# Editing a nanobody against phosphocarrier protein HPr

The target is phosphocarrier protein HPr, from the Terrabacteria group.

Target sequence: MRVETIIKHEIGLHARPAAMFVQSASKYQADICVTYNGKEANGKSLLSVLGLGITKNAPITIHAVGQDSQAALQELQALIDGNFGE

Starting nanobody, numbered sequentially like the target: QVQLVESGGGLVQPGGSLRLSCAASGFTSDIKIMAWFRQAPGKEREGVSWLNIRSGIKTYVDSVKDRFTISRHNANNTVYLQMNMLKPEDTAIYYCAAARSRSLIFQPEGYDYWGQGTQVTVSS

The two are predicted to dock like this:
Amino acid sequence: MRVETIIKHEIGLHARPAAMFVQSASKYQADICVTYNGKEANGKSLLSVLGLGITKNAPITIHAVGQDSQAALQELQALIDGNFGE
Amino acid sequence: QVQLVESGGGLVQPGGSLRLSCAASGFTSDIKIMAWFRQAPGKEREGVSWLNIRSGIKTYVDSVKDRFTISRHNANNTVYLQMNMLKPEDTAIYYCAAARSRSLIFQPEGYDYWGQGTQVTVSS
């Protein structure tokens, strides 16, 4: 399953938002990949996610594959929709 | 109450394109998610694509990746599904659905309102 969204957080997907994303993704067995500007990162690796350089208003794709991929994407969508609790 | 009316279905050759429309009317202010589901003969109704109304988040199943695009026209309260590079496996009745909750959004059980469906047939 594939999610297309825009990161609205003022600092993009860095610091606490990135840590929250990775922590949520790591709960699931599904493979989770984040894509930005043609670059891909393991969504369970904080260093890889930070390396994407996702800024405010960045369009990203999240791809999840696995038996729990729907549950994973439901949590990640809720996190992004709630602007990482802010 | 919310009413959903699908249109745009039909018969198309493999590789062809169709654009489905879902017109929503009534008290739509509580709708959080709009989605497209499909049901092929002898199969369970399955999700195809989802749109979060507030955030604009779009979700797709892998079988339609890069072929289908969900979109919304705010002025008309209409959600679209652009279907390109159609395959015989895409043959199904396509249903528009709307949910007032973000719980169980990938499952039919999470949806409060359903259209009557529009037939899409992909055949040579």
């Amino acid at each position: 399953m594939r999610v297309e969204t825009i990161i609205k957080h003022e600092i993009g997907l860095h610091a606490r938002p990135a840590a929250m994303f990775v922590q949520s993704a790591s709960k699931y067995q599904a493979d989770i990949c984040v894509t930005y500007n043609g670059k891909e990162a393991n969504g369970k690796s904080l260093l890889s996610v930070l390396g994407l350089g996702i800024t405010k208003n960045a369009p990203i794709t999240i791809h999840a594959v696995g038996q729990d991929s729907q549950a994973a994407l439901q949590e990640l969508q809720a996190l992004i929709d709630g602007n990482f609790g802010e | 109450q919310v009413q959903l009316v699908e249109s745009g279905g039909g018969l198309v050759q493999p590789g062809g394109s169709l654009r489905l429309s879902c017109a929503a009317s009534g008290f739509t202010s509580d709708i959080k998610i709009m989605a497209w589901f499909r049901q092929a003969p002898g199969k369970e109704r399955e999700g195809v694509s989802w749109l979060n109304i507030r955030s604009g988040i779009k979700t797709y199943v892998d079988s339609v990746k890069d072929r289908f695009t969900i979109s919304r026209h705010n002025a008309n309260n209409t959600v679209y599904l652009q279907m390109n590079m159609l395959k015989p496996e895409d043959t199904a009745i396509y249903y528009c659905a709307a949910a007032r909750s973000r719980s169980l959004i990938f499952q039919p059980e999470g949806y409060d309102y359903w259209g009557q469906g529009t037939q899409v047939t992909v055949s040579s």

Every structure and binding effect described here is predicted by computation, not measured.

## R102->N/F106->L/Q107->G

In the nanobody's CDR3, R102 forms a salt bridge with target D81 and a backbone hydrogen bond to target Q74. F106 rests against target M1, Q70, L73 and Q74, while Q107 grazes Q70. Predicted affinity is far lower, and no reliable complex emerges. Losing both a charge pair and an aromatic ring may be responsible.

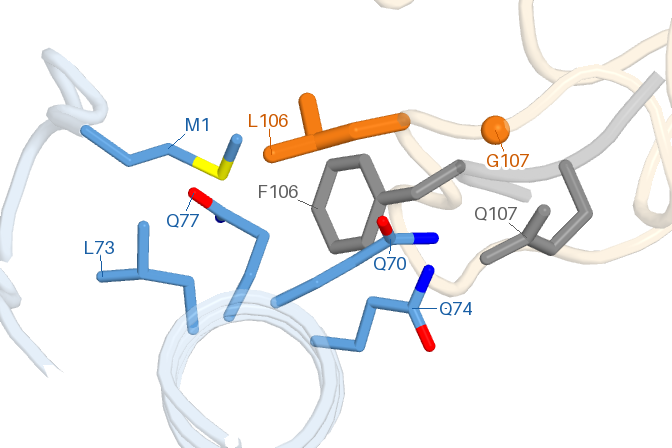
F106->L/Q107->G near target M1, Q70, L73 and Q74, with old side chains gray, new ones orange and target residues blue. Dashes in these pictures mark polar contacts in a single prediction; some don't hold up in repeat predictions, and the text doesn't count them.

## R54->K/R102->K/I105->Q

R54 in CDR2 and R102 both pair with target D81, and I105 brushes target Q74 and Q77. This mutant underperforms badly in silico, with its placement uncertain. Lysine keeps the charge but may not reproduce arginine's hydrogen bonds in this design.

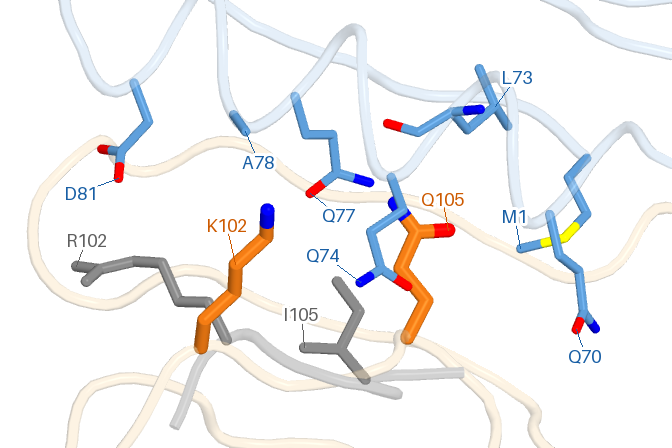
R102->K/I105->Q overlaid on the earlier pose, near target Q74, Q77 and D81.

## I57->P/T59->V/I105->T

CDR2's I57 lies against target T5, Q77, I80 and D81. T59 touches target V3 and hydrogen-bonds to Q77, which I105 also skims. The predicted effect is strongly negative, leaving no trustworthy pose. Proline might distort the backbone next to K58, which pairs with the target's strand at E4.

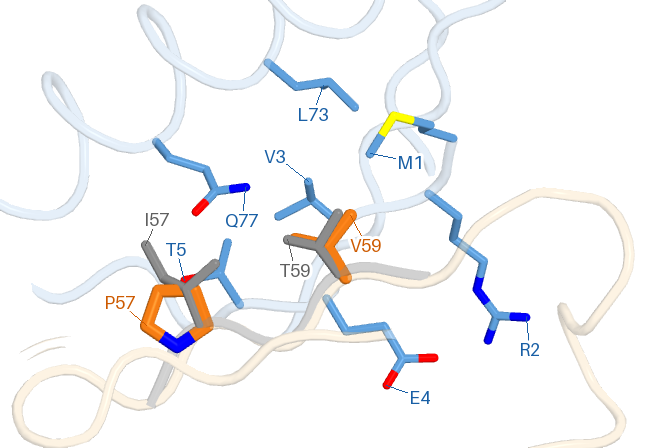
I57->P/T59->V overlaid on the earlier pose, near target V3, E4, T5 and Q77.

## R54->G/I105->T/F106->L

These edits replace R54's bridge to target D81, the marginal I105, and F106's ring beside target M1 and L73. The mutant is predicted to bind far worse and cannot be docked with confidence. Again a salt bridge and the ring go together, so their costs cannot be separated.

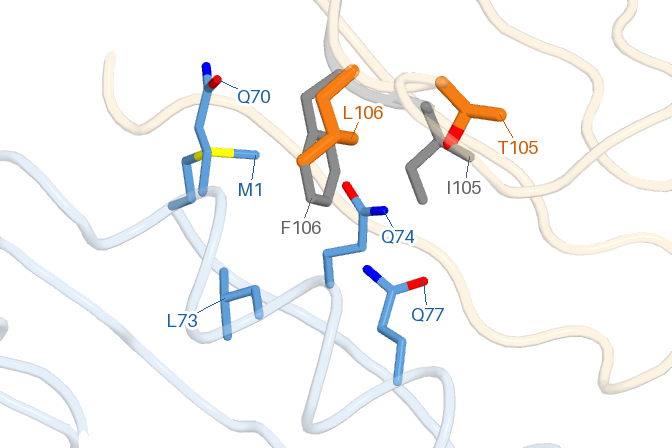
F106->L/I105->T overlaid on the earlier pose, near target M1, L73 and Q74.

## I57->A/L104->I/Q107->E

I57 spans target T5, Q77, I80 and D81, whereas L104 and Q107 only graze target Q74 and Q70, respectively. The combination is predicted to be beneficial and becomes the current lead.

A57 keeps target T5 and Q77, I104 has no steady contact, and E107 still grazes Q70. Nanobody S103 and I105 now engage target Q74, and T59 reaches target M1 but loses its hydrogen bond to Q77. Nanobody S55 and Y60 also lose some packing. A smaller residue 57 may let the loops settle differently.

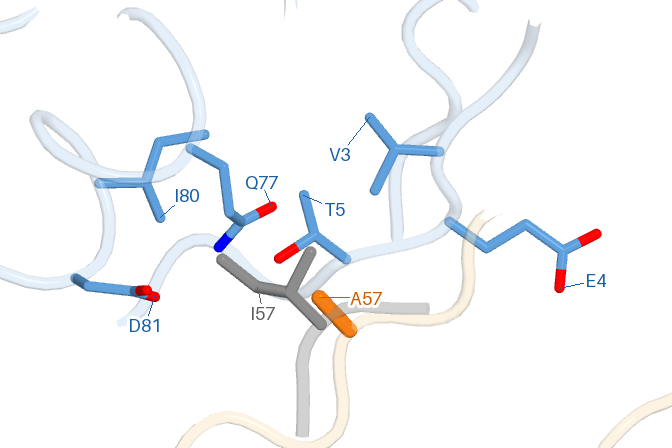
I57->A beside target T5, Q77, I80 and D81.

## D30->S/T59->V/I105->Q

D30 in CDR1 has no steady target contact. T59 touches target M1 and V3, and I105 leans on target Q74. Predicted affinity falls far below the current lead's, and no dependable pose is found. Disturbed packing at Q74 is one possible cause.

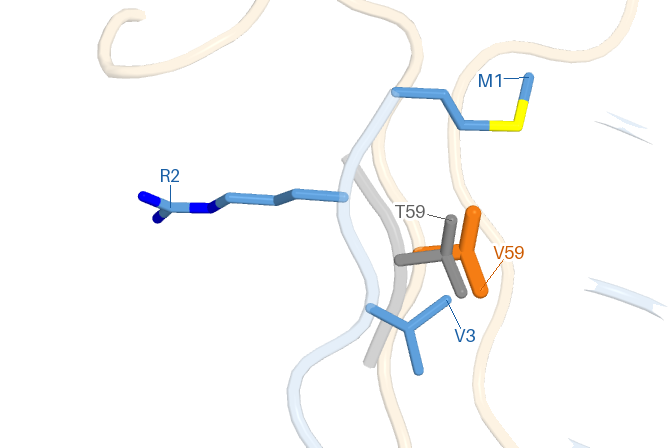
T59->V beside target M1, R2 and V3.

## A57->I/S103->R/E109->S

A57 contacts target T5 and Q77, S103 makes a backbone hydrogen bond to target Q74, and E109 has no steady partner. These edits are predicted to be highly deleterious, with the binding mode unresolved. The restored isoleucine may no longer fit the adjusted interface.

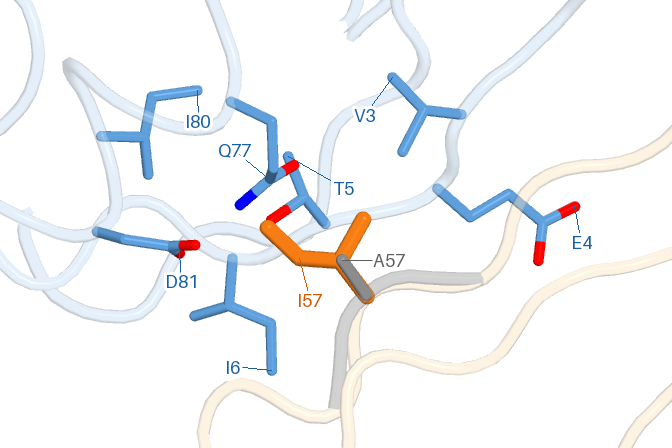
A57->I overlaid on the earlier pose, near target T5, Q77 and I80.

## D30->S/S55->G/G56->N

D30 still lacks a target partner. In CDR2, S55 brushes target K8, Q77 and D81, and G56 brushes target E4. This mutant outperforms the current lead in silico and replaces it.

S30 makes no steady contact, while G55 and N56 touch the target only lightly. The main shift is in CDR3: I104 now meets target Q74 and Q77 and forms a backbone hydrogen bond to Q74, as R102, S103 and I105 let go of Q74. Moving the flexible glycine may help indirectly.

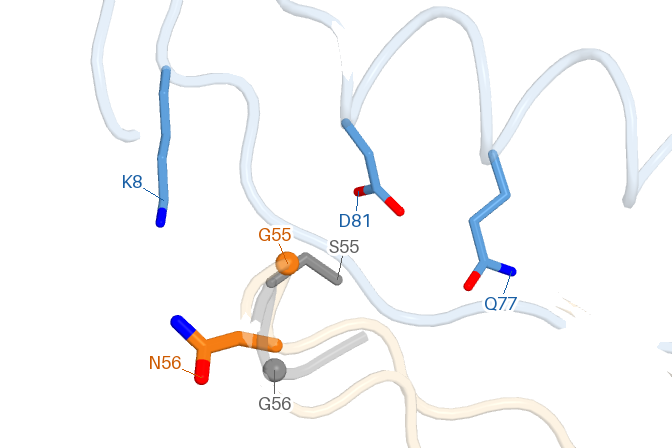
S55->G/G56->N near target K8, Q77 and D81.

## T59->V/S103->R/I105->Q

In the current lead, T59 touches target V3, and neither S103 nor I105 holds a steady contact. Predicted affinity is higher, so all three edits are carried forward.

V59 covers target M1 and V3, a nonpolar pair suited to valine. R103 lies along target Q74 and A78, and Q105 skims Q74. Nanobody N56 gains target I6, while I104 loses its packing. Each edit appeared earlier in an underperforming mutant, so context seems to matter. Here, for instance, I105 has no packing to lose.

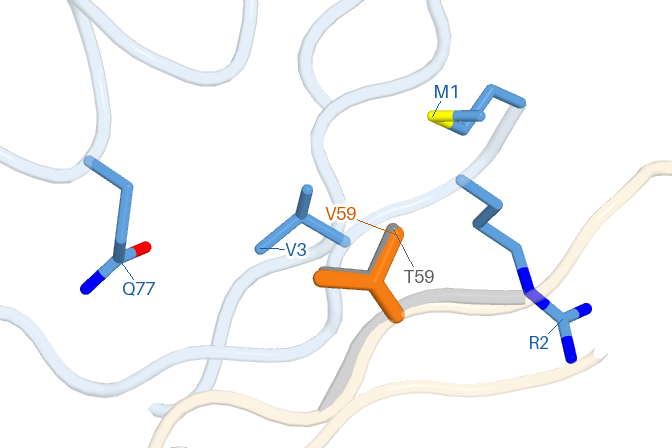
T59->V among target M1, V3 and Q77.

## A57->E/F106->I/E107->R

A57 touches target Q77, F106 covers the target patch around M1 and L73, and E107 now hydrogen-bonds to target Q70. The mutant is predicted to bind much worse, without a credible pose. Glutamate at 57 could be repelled by nearby target D81, and the other edits may disrupt contacts around Q70.

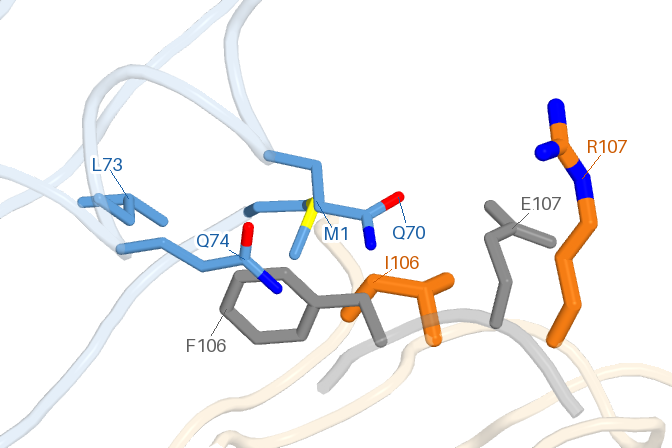
F106->I/E107->R near target M1, Q70, L73 and Q74.

## A99->S/R102->K/Y111->F

None of these CDR3 residues steadily contacts the target, including R102, whose original salt bridge is gone. The predicted effect is positive, and this mutant becomes the current lead.

The new residues make no steady contacts either, but I104 again nestles against target Q74 and Q77. The edits may reshape the loop. Lysine at 102 is plausibly tolerated now because there is no bridge to preserve.

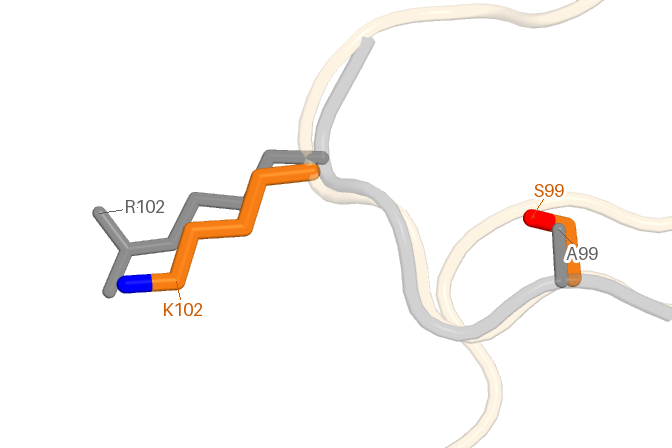
A99->S/R102->K, with no target residue close enough to be drawn.

## N56->F/I104->Y/E107->D

N56 makes a backbone hydrogen bond to target T5. I104 sits against target Q74 and Q77, and E107 hydrogen-bonds to target Q70. In silico, the mutant underperforms by a wide margin.

F56 touches target I6 and K8 but loses the T5 bond. Y104 keeps its backbone bond to Q74 without the packing, and D107 only grazes Q70, probably because aspartate is shorter.

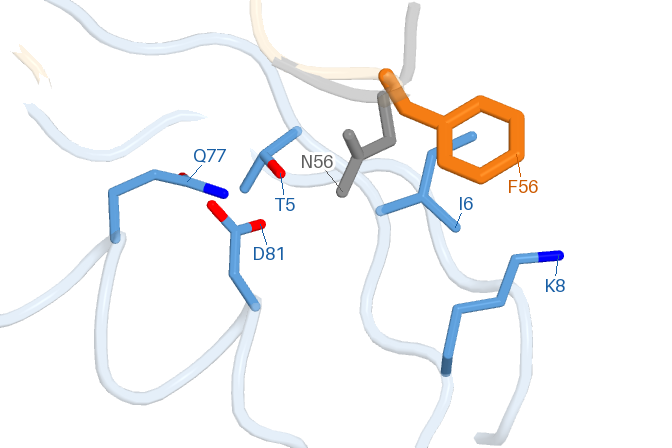
N56->F near target T5, I6 and K8.

## K58->I/V59->Y/F106->M

K58 pairs backbone to backbone with target E4, V59 covers target M1 and V3, and F106 reaches target M1, Q70, L73 and Q74. Predicted affinity is lower.

I58 preserves the backbone bond, and Y59 trades target M1 for Q77. M106 loses target L73 and Q74, and nanobody I104 slips off target Q77. A flexible methionine probably covers this patch less fully than a flat ring.

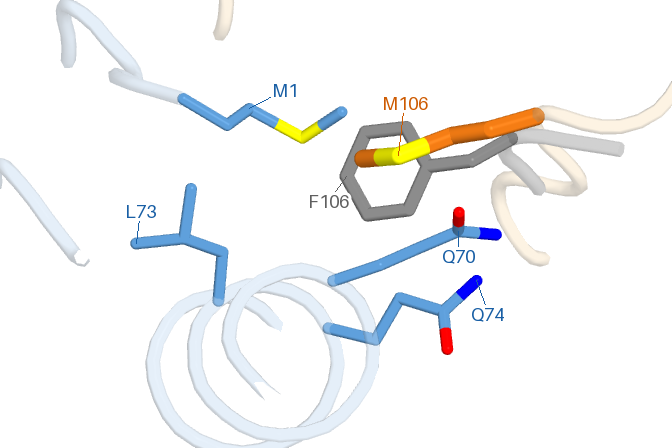
F106->M beside target M1, Q70, L73 and Q74.

## N56->K/R103->H/F106->V

N56 bonds to target T5, R103 lies along target Q74, and F106 occupies its usual patch. The edits are predicted to be strongly deleterious.

K56 merely brushes target E4, H103 has no steady contact, and V106 keeps only target M1 and Q70. Nanobody I104 also loses its packing against target Q74. The shorter side chains at 103 and 106 likely leave that helix poorly covered.

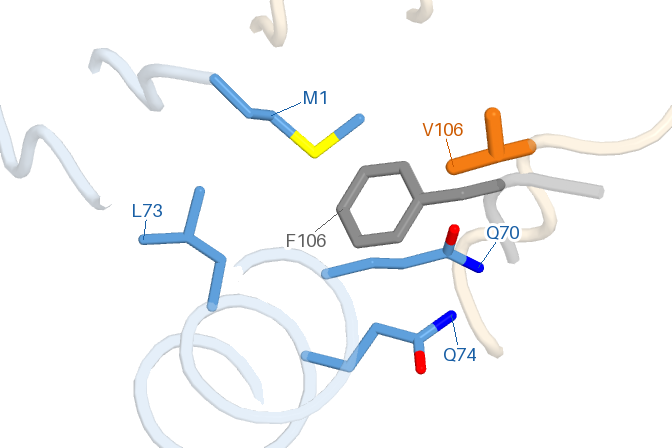
F106->V beside target M1, Q70, L73 and Q74.

## N52->H/N56->A/R103->W

N52 in CDR2 skims target D81, N56 bonds to target T5, and R103 contacts target Q74. The predicted effect is sharply negative, and the complex is too uncertain to show contacts. Rigid tryptophan may be unable to follow the helix as arginine does.

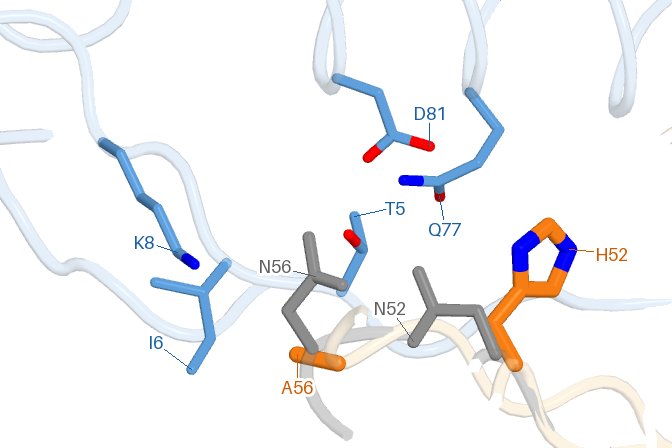
N56->A/N52->H near target T5, K8 and D81.

## N52->H/A57->Y/V59->D

N52 lies at the edge of target D81, A57 touches target Q77, and V59 meets target M1 and V3. Predicted binding is far worse, with no settled pose. Tyrosine may crowd position 57, and aspartate would put a charge against nonpolar side chains.

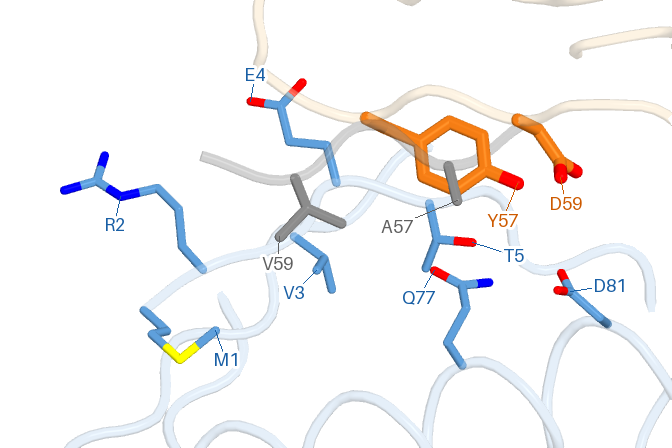
A57->Y/V59->D near target M1, V3, T5 and Q77.

## K58->R/R103->Y/F106->Y

K58 pairs with the backbone of target E4, while R103 and F106 converge on target Q74. This mutant heavily underperforms the current lead in silico.

R58 keeps the backbone bond, but Y103 has no steady contact and Y106 loses target L73 and Q74. Nanobody I104 releases target Q77, and E107 loses its bond to target Q70. The added hydroxyl at 106 may suit this partly nonpolar patch poorly.

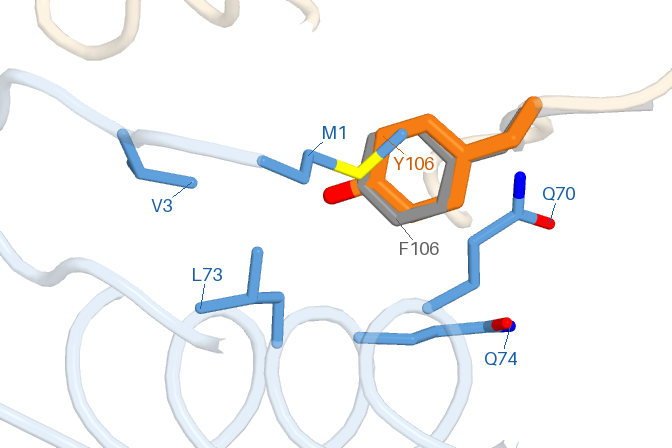
F106->Y near target M1, V3, Q70, L73 and Q74.

## What this target wants from a binder

The best design is the lead produced by A99->S/R102->K/Y111->F. It has a confidently modelled interface and is predicted to bind far better than the starting nanobody.

Final sequence: QVQLVESGGGLVQPGGSLRLSCAASGFTSSIKIMAWFRQAPGKEREGVSWLNIRGNAKVYVDSVKDRFTISRHNANNTVYLQMNMLKPEDTAIYYCAASRSKRIQFEPEGFDYWGQGTQVTVSS

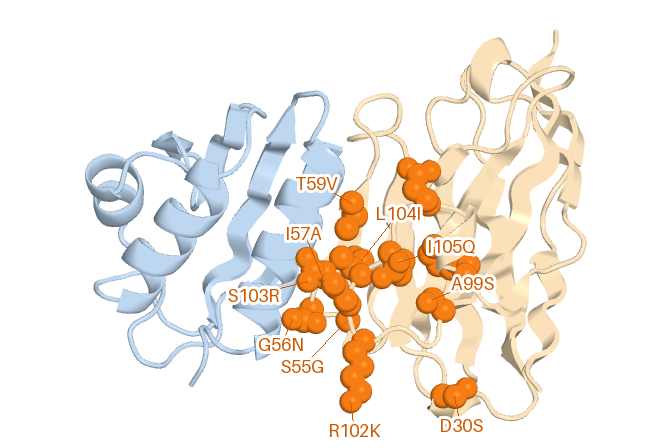
The final complex, with the target pale blue, the nanobody pale orange and side chains that differ from the start as orange spheres.

Because edits always came in groups, preferences at single positions are inferences.

Along the target's first strand, the predictions favor backbone hydrogen bonds from nanobody N56, K58 and Y60 to target T5, E4 and R2, respectively. They also favor a small alanine at 57 and a compact, nonpolar valine at 59, which joins W50 against target M1. Framework D62 supplies an acidic partner for target R2 and H63, with nanobody K65 also resting on R2.

On the target's helix, the predictions favor phenylalanine at 106 over M1, Q70, L73 and Q74. Around it belong a long arginine at 103 against target Q74, a branched isoleucine at 104 against Q74 and Q77, and a glutamate at 107 long enough to reach Q70. The starting salt bridges to target D81 are absent from the final interface.

The predictions argue against replacing F106, even with tyrosine, and against rings at 103, bulk or charge at 57 and 59, or giving up N56. Every mutant that made one of these changes is predicted to bind worse than the design it came from.